Engineer: The target is protein NATD1 from Chromadorea: MSEYLYRACIMTSKIVPLTVEHCTKSLEFFVKMNGAKSVLQYRRLSNGVLDLYHTEVPPIFQGKGVAKMLCQAAFSYAREQNLRILPTCSYVAKYAKQMASPEEKTIVICREKMKRL

The starting nanobody is: QVQLVESGGGVVQPGRSLRLSCAASGFTSGFSEMGWYRQAPGKQRELVASIIVGYDYINYADSVKGRFTISRDNSKNTMYLQMNSLKPEDTAVYYCAKTQYHPPGEEDLYWGQGTQVTVSS

In silico complex, binder last:
Amino acid sequence: MSEYLYRACIMTSKIVPLTVEHCTKSLEFFVKMNGAKSVLQYRRLSNGVLDLYHTEVPPIFQGKGVAKMLCQAAFSYAREQNLRILPTCSYVAKYAKQMASPEEKTIVICREKMKRL
Amino acid sequence: QVQLVESGGGVVQPGRSLRLSCAASGFTSGFSEMGWYRQAPGKQRELVASIIVGYDYINYADSVKGRFTISRDNSKNTMYLQMNSLKPEDTAVYYCAKTQYHPPGEEDLYWGQGTQVTVSS
């Protein structure tokens, strides 16, 4: 019943914007559409660090920028909460290197550089 | 089988230095955080310094910034705490700790037995 009403509401709208939701109990950001779910999962480390460790975007979401939307929401949350980001998920690491704004990059923890020998 | 063994504690005069070591053995490879904690008599255990293994992230308690340096030797699987300009208030039992992280969100926390540091005249 609730899924039917949800689908009916979406079907009556000319524009159904994809919105990122955040569950602080299950530690994930997600987008739902047509019975499918995209997710970015994280864990809290000690000392004010979020480890963004898993991103999953089903094929139905491909080409819609959902993985980027999930990262943007996670970065916004971390900044609002004065937290740092550890990008252990490969997509999040790519986002941090190639797509993140200068402001977003300031909260990213990077891998160690090779030390001088 | 996993083990954390601290060493390097002792009795020193104020203003002197000590270097603590924490040898880790028996751990599987994986994502982890290591750190030093201390507990003075009658006080709660507090974080001194921590490092995320393999990443450029080190955190220090405000009370030790500029005096203590945490580092790690990956070839020996050993973490160090260089303690300079020691003060009487640094007197405590120092503990090595390791948090091993596992997918999807599981973690295990391990402690060493501790090493005593006493700073007195």
């Amino acid at each position: 019943m609730s899924e039917y009403l949800y689908r009916a509401c979406i079907m009556t709208s000319k524009i159904v914007p994809l919105t990122v939701e955040h569950c602080t109990k299950s530690l994930e950001f997600f987008v739902k559409m047509n019975g499918a779910k995209s997710v970015l999962q994280y864990r809290r480390l000690s000392n004010g660090v979020l480890d963004l460790y898993h991103t999953e975007v089903p094929p139905i979401f491909q080409g819609k920028g959902v993985a980027k939307m999930l990262c943007q929401a996670a970065f916004s949350y971390a900044r609002e909460q004065n937290l740092r980001i550890l990008p252990t998920c490969s997509y999040v690491a790519k986002y941090a290197k190639q797509m993140a704004s200068p402001e977003e990059k300031t909260i990213v923890i990077c891998r160690e550089k090779m030390k001088r020998l | 089988q996993v083990q954390l063994v601290e060493s390097g504690g002792g009795v020193v005069q104020p203003g002197r230095s000590l270097r603590l070591s924490c040898a880790a053995s028996g751990f599987t490879s994986g994502f982890s955080e290591m750190g030093w904690y201390r507990q003075a008599p009658g006080k709660q255990r507090e974080l001194v310094a921590s490092i995320i293994v393999g990443y450029d992230y080190i955190n220090y308690a405000d009370s030790v910034k500029g005096r203590f340096t945490i580092s790690r030797d990956n070839s020996k699987n050993t973490m160090y705490l260089q303690m300079n300009s020691l003060k009487p208030e640094d007197t405590a039992v120092y503990y090595c700790a390791k948090t091993q992280y596992h997918p999807p969100g599981e973690e295990d926390l391990y402690w060493g037995q501790g090493t005593q540091v006493t700073v007195s005249s």

Analyst: Every structure and binding outcome here comes from computation, not from experiment.

Engineer: The first round is P103→R in the binder's CDR3, numbering each chain sequentially. The proline has no steady contact with the target. True or false: the replacement strengthens predicted binding.

Analyst: True, predicted binding improves, and this becomes the template, the best design so far. R103 only grazes target R43, but binder E33 and P104 gain packing against target L45 and Y53 respectively, while binder N59 loses its packing on target N47. Removing the rigid proline may let the loop settle better.

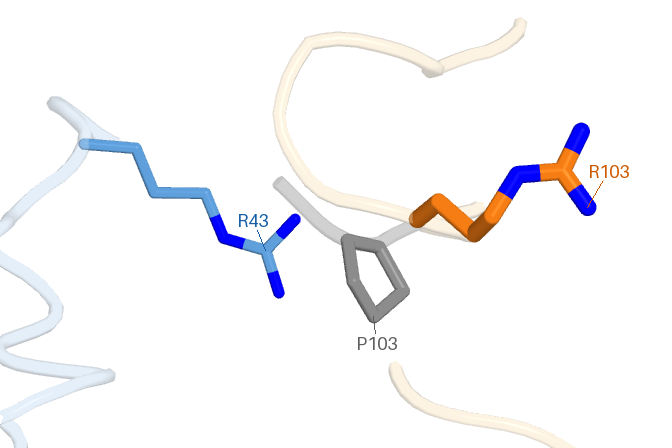
P103→R beside target R43, with the old side chain gray, the new one orange and target residues blue. Only one of the repeated predictions is pictured each time, with dashes for its possible hydrogen bonds; only those that persist from model to model count as bonds in the text.

Engineer: Binder Y101, in CDR3, rests against target R43 and L45 and hydrogen-bonds to the backbone of S46. Is Y101→S predicted to bind less or more avidly than the template?

Analyst: Far less avidly, by prediction, and no reliable pose emerges. Serine keeps a hydroxyl but probably cannot replace the ring's reach and packing surface.

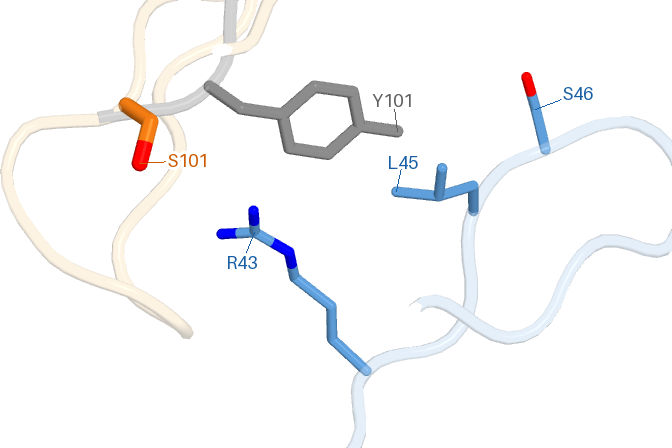
Y101→S with target R43, L45 and S46.

Engineer: Binder D56, in CDR2, shares a backbone-to-backbone hydrogen bond with target C110. Would D56→S hurt how the binder is expected to stick?

Analyst: Yes, it's predicted to hurt. Serine keeps that bond, so the contacts don't explain the loss. The aspartate's negative charge may suit nearby target R111.

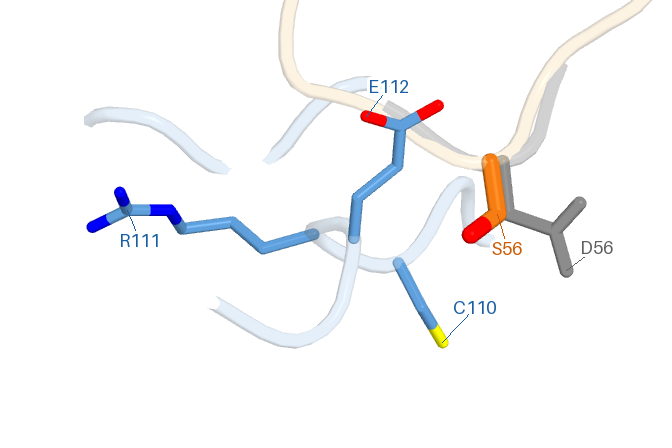
D56→S with target C110, R111 and E112.

Engineer: Binder I52, in CDR2, lies against target V49. True or false: I52→D strengthens modelled binding.

Analyst: False; modelled binding gets much weaker, and the binder cannot be placed with confidence. Burying a carboxylate against a hydrophobic strand residue probably strips away its water without offering it a partner.

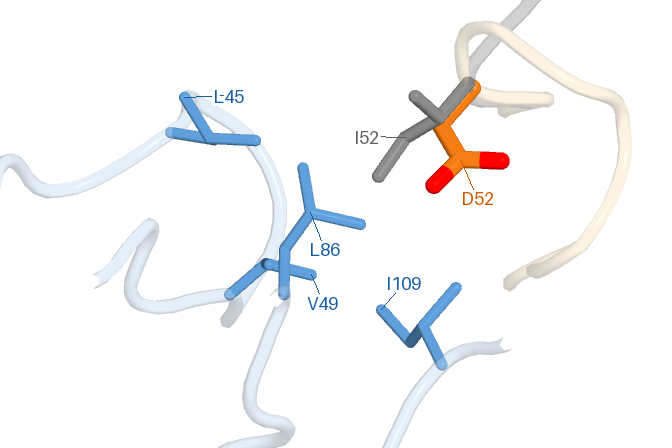
I52→D overlaid on the template's pose, with target L45, V49, L86 and I109.

Engineer: Binder R103 just brushes target R43. Should we expect R103→W to bind less or more avidly than the template?

Analyst: Less avidly, the prediction says, so arginine stays. Tryptophan also hardly reaches R43. Binder N59 regains packing on target N47, but binder E33 loses its contact with target L45 and its bond to the S46 backbone. This position seems to act indirectly, through contacts elsewhere.

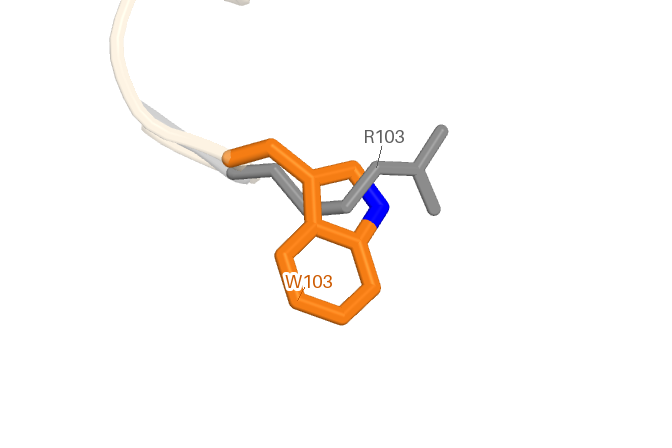
R103→W, with no target residue close enough to be drawn.

Engineer: Binder Y55, in CDR2, nestles against target L86, I109 and R111. Would Y55→K hurt predicted binding?

Analyst: Yes, it's predicted to hurt badly, leaving no dependable pose. Lysine lacks the ring's broad face for the two hydrophobic residues, and its charge may be repelled by R111.

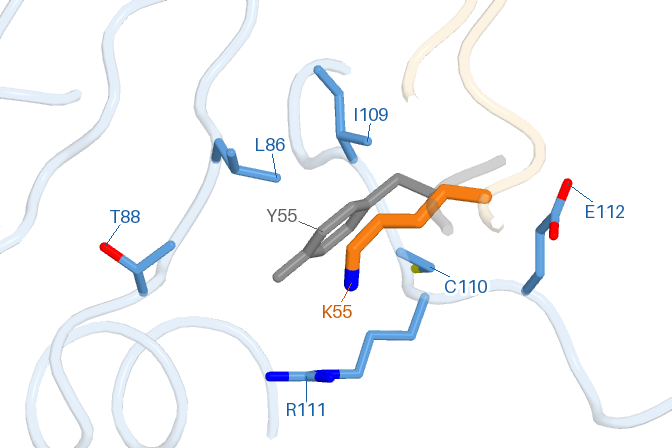
Y55→K overlaid on the template's pose, with target L86, I109 and R111.

Engineer: Y101→W enlarges the binder ring that covers target R43 and L45 and bonds to the S46 backbone. True or false: it strengthens computed binding.

Analyst: False; computed binding gets weaker. Tryptophan still covers R43 and L45, but the hydrogen bond goes. Binder E33 also loses target L45 and the S46 backbone, and binder I52 loses target V49, suggesting that the larger ring displaces its neighbours.

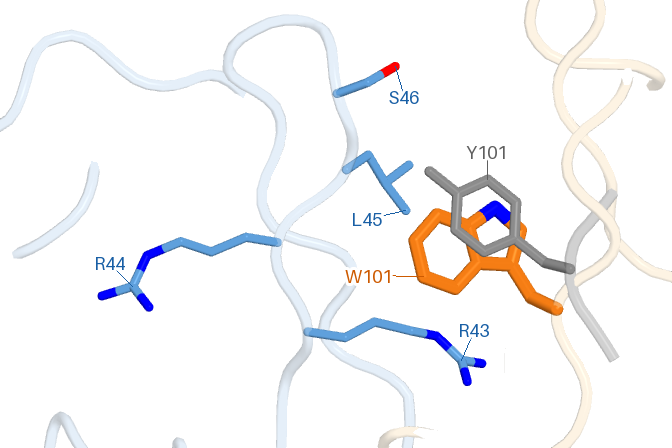
Y101→W with target R43, R44, L45 and S46.

Engineer: Binder E33, in CDR1, touches target L45 and S46 and hydrogen-bonds to both the side chain and backbone of S46. Is E33→Y modelled to bind less or more avidly?

Analyst: Much less avidly in the model, with no trustworthy placement. A carboxylate can accept several hydrogen bonds at once, an arrangement that a bulky tyrosine probably cannot reproduce here.

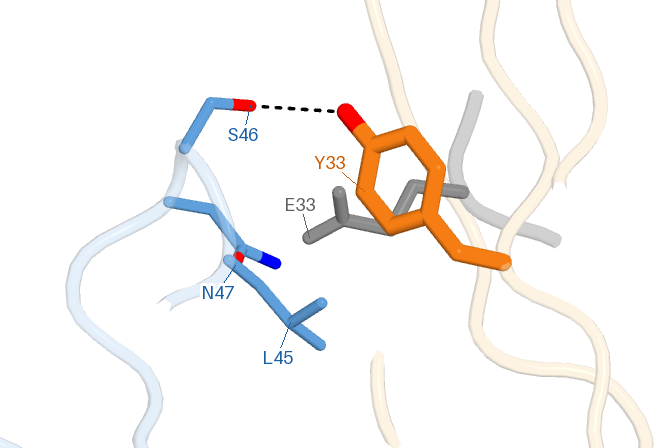
E33→Y with target L45, S46 and N47.

Engineer: Y101→F removes only the hydroxyl from the binder tyrosine that meets target R43, L45 and the S46 backbone. Would that hurt the predicted hold?

Analyst: Yes, it's expected to hurt. The ring stays on R43 and L45, without the hydrogen bond. Elsewhere, binder I52, Y55 and N59 gain interactions with target L86, R111 and N47 respectively, while binder F31 and E33 come off target L45. The hydroxyl may help position the binder around that leucine.

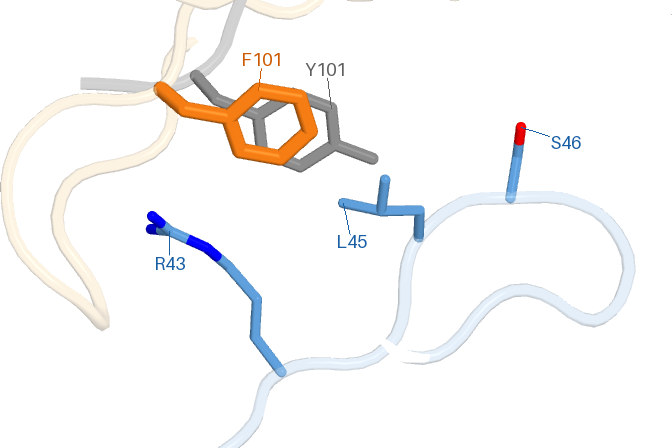
Y101→F with target R43, L45 and S46.

Engineer: The template therefore still has Y101 against target R43, L45 and S46. True or false: Y101→T strengthens predicted binding.

Analyst: False; predicted binding falls steeply, and the pose is uncertain. As with serine, a hydroxyl on a short side chain appears to be no substitute for the ring.

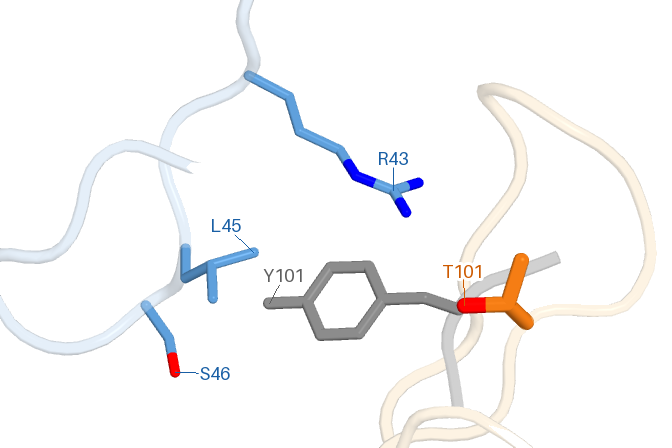
Y101→T overlaid on the template's pose, with target R43, L45 and S46.

Engineer: Y55→D puts an acid where the binder's ring meets target L86, I109 and R111. Is the variant expected to bind less or more avidly than the template?

Analyst: The expectation is far less avidly, with no convincing pose. Aspartate could in principle pair with arginine, but positive and negative replacements both fare poorly, which points to lost ring packing as the shared cause.

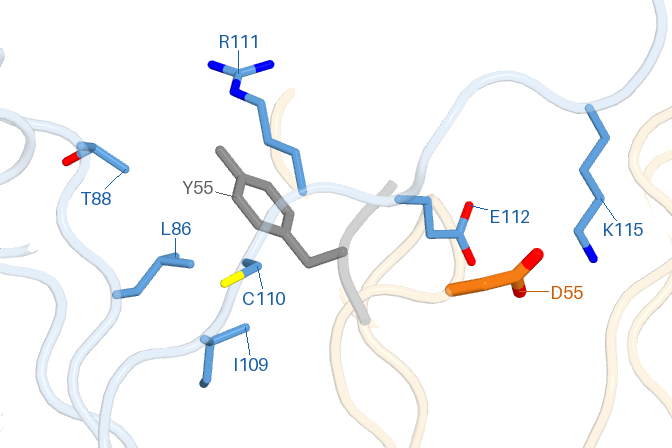
Y55→D overlaid on the template's pose, with target L86, I109 and R111.

Engineer: Binder Y57, in CDR2, leans on target V49, R84 and I109 and hydrogen-bonds to the N47 backbone. Would Y57→L hurt modelled binding?

Analyst: Yes, the predicted damage is large, and the binder finds no assured position. Leucine is hydrophobic but shorter, not flat, and unable to make that bond. This round cannot separate the value of the ring from that of its hydroxyl.

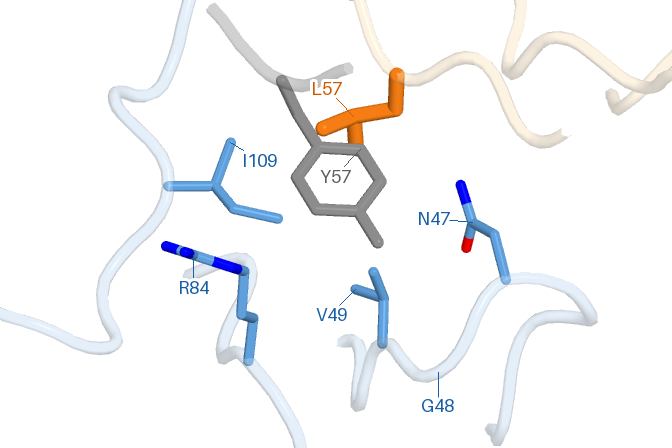
Y57→L with target N47, V49, R84 and I109.

Engineer: Y101→V offers a small hydrophobic side chain where the binder's tyrosine meets target R43, L45 and S46. True or false: it strengthens computed binding.

Analyst: False; computed binding is far weaker, with no reliable pose to inspect. Hydrophobicity alone seems insufficient. Serine, threonine and valine all cost more than phenylalanine or tryptophan, suggesting that this site needs an aromatic ring's reach.

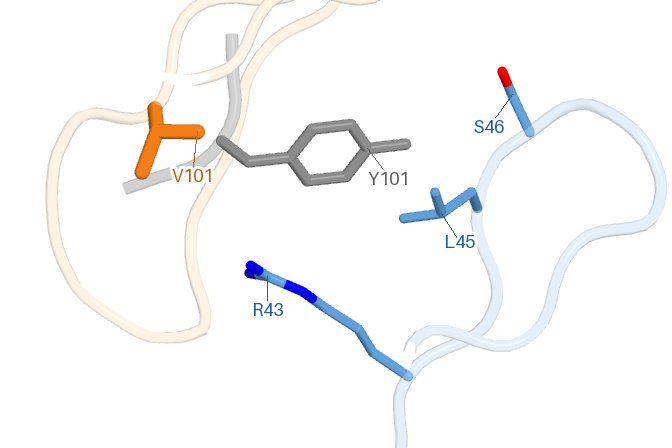
Y101→V overlaid on the template's pose, with target R43, L45 and S46.

Engineer: Binder S50, in CDR2, hydrogen-bonds to N47 in a target loop. Is S50→N predicted to bind less or more avidly?

Analyst: More avidly, by prediction, so N50 joins R103 in the template. Asparagine keeps the bond to N47. Binder Y55 gains a hydrogen bond to target R111, while binder Y57 loses contact with target R84. The longer amide may meet N47 with better geometry, letting CDR2 adjust.

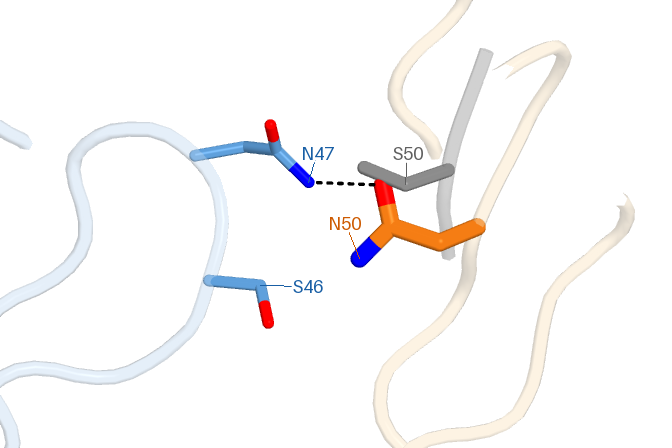
S50→N with target S46 and N47.

Engineer: Binder F31, in CDR1, sits against target L45 and L86. Would F31→L hurt how the binder is expected to stick?

Analyst: No, it's actually predicted to help a great deal, and L31 enters the template. It touches the same two leucines, and the backbone of binder H102 gains a hydrogen bond to target R43. The smaller side chain may fit this hydrophobic patch more snugly and let CDR3 approach.

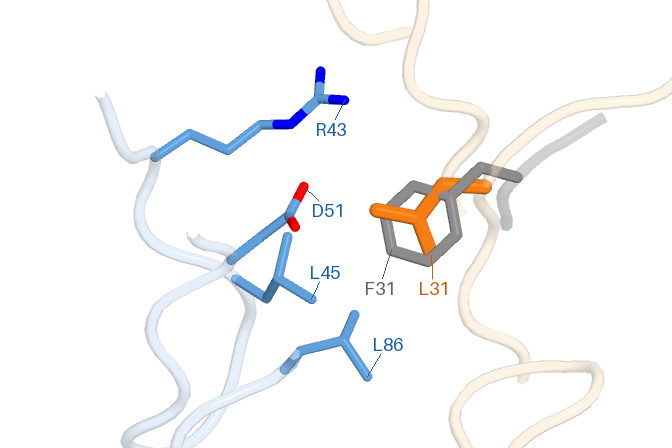
F31→L with target R43, L45, D51 and L86.

Engineer: Binder Y55 now hydrogen-bonds to target R111, besides lying against L86, I109 and R111. True or false: Y55→E strengthens predicted binding.

Analyst: False; predicted binding drops sharply, no credible pose remains, and the template keeps its tyrosine. Glutamate reaches further than aspartate, but like the other charged replacements it probably cannot cover the hydrophobic surface.

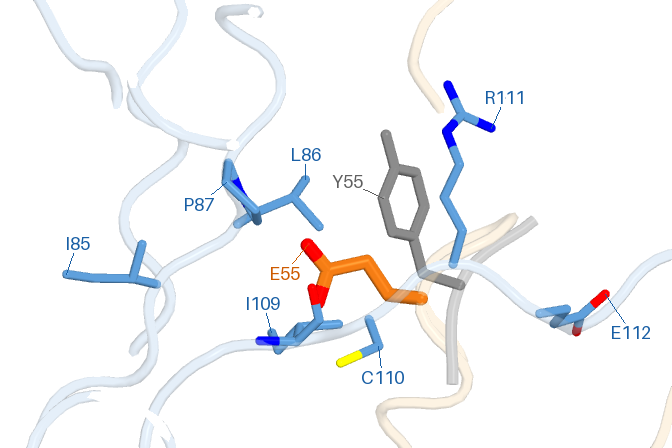
Y55→E overlaid on the template's pose, with target L86, I109 and R111.

Engineer: Which design comes out best overall?

Analyst: The one carrying P103→R + S50→N + F31→L. It is predicted to bind far better than the starting nanobody, and its interface is modelled with confidence.

Its sequence is: QVQLVESGGGVVQPGRSLRLSCAASGFTSGLSEMGWYRQAPGKQRELVANIIVGYDYINYADSVKGRFTISRDNSKNTMYLQMNSLKPEDTAVYYCAKTQYHRPGEEDLYWGQGTQVTVSS

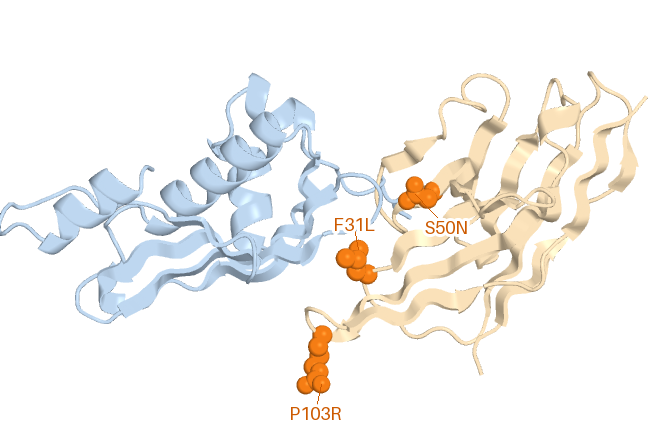
The whole final complex, with the target pale blue, the binder pale orange and the side chains that differ from the start as orange spheres.

Engineer: What does this target want from a binder?

Analyst: The predictions favor tyrosine at three binder positions: 55 against target L86, I109 and R111; 57 against target V49, I109 and the N47 backbone; and 101 against target R43 and L45. Tyrosine beats the other rings tried at 101, although its bond to target S46 is absent from the final model. Aliphatic side chains suit the remaining hydrophobic contacts, with binder L31 on target L45 and L86, and binder I52 on target V49.

At the target's S46 and N47 loop, they favor hydrogen-bonding partners, namely binder E33 and N50. Binder G54 and D56 pair through their backbones with target E112 and C110, yet aspartate is still preferred to serine at 56. Arginine is preferred to proline or tryptophan at binder position 103, despite little direct contact.

On the binder, the predictions argue against charges at 55, an acid at 52, small side chains at 101, leucine at 57 and a bulky ring at 33.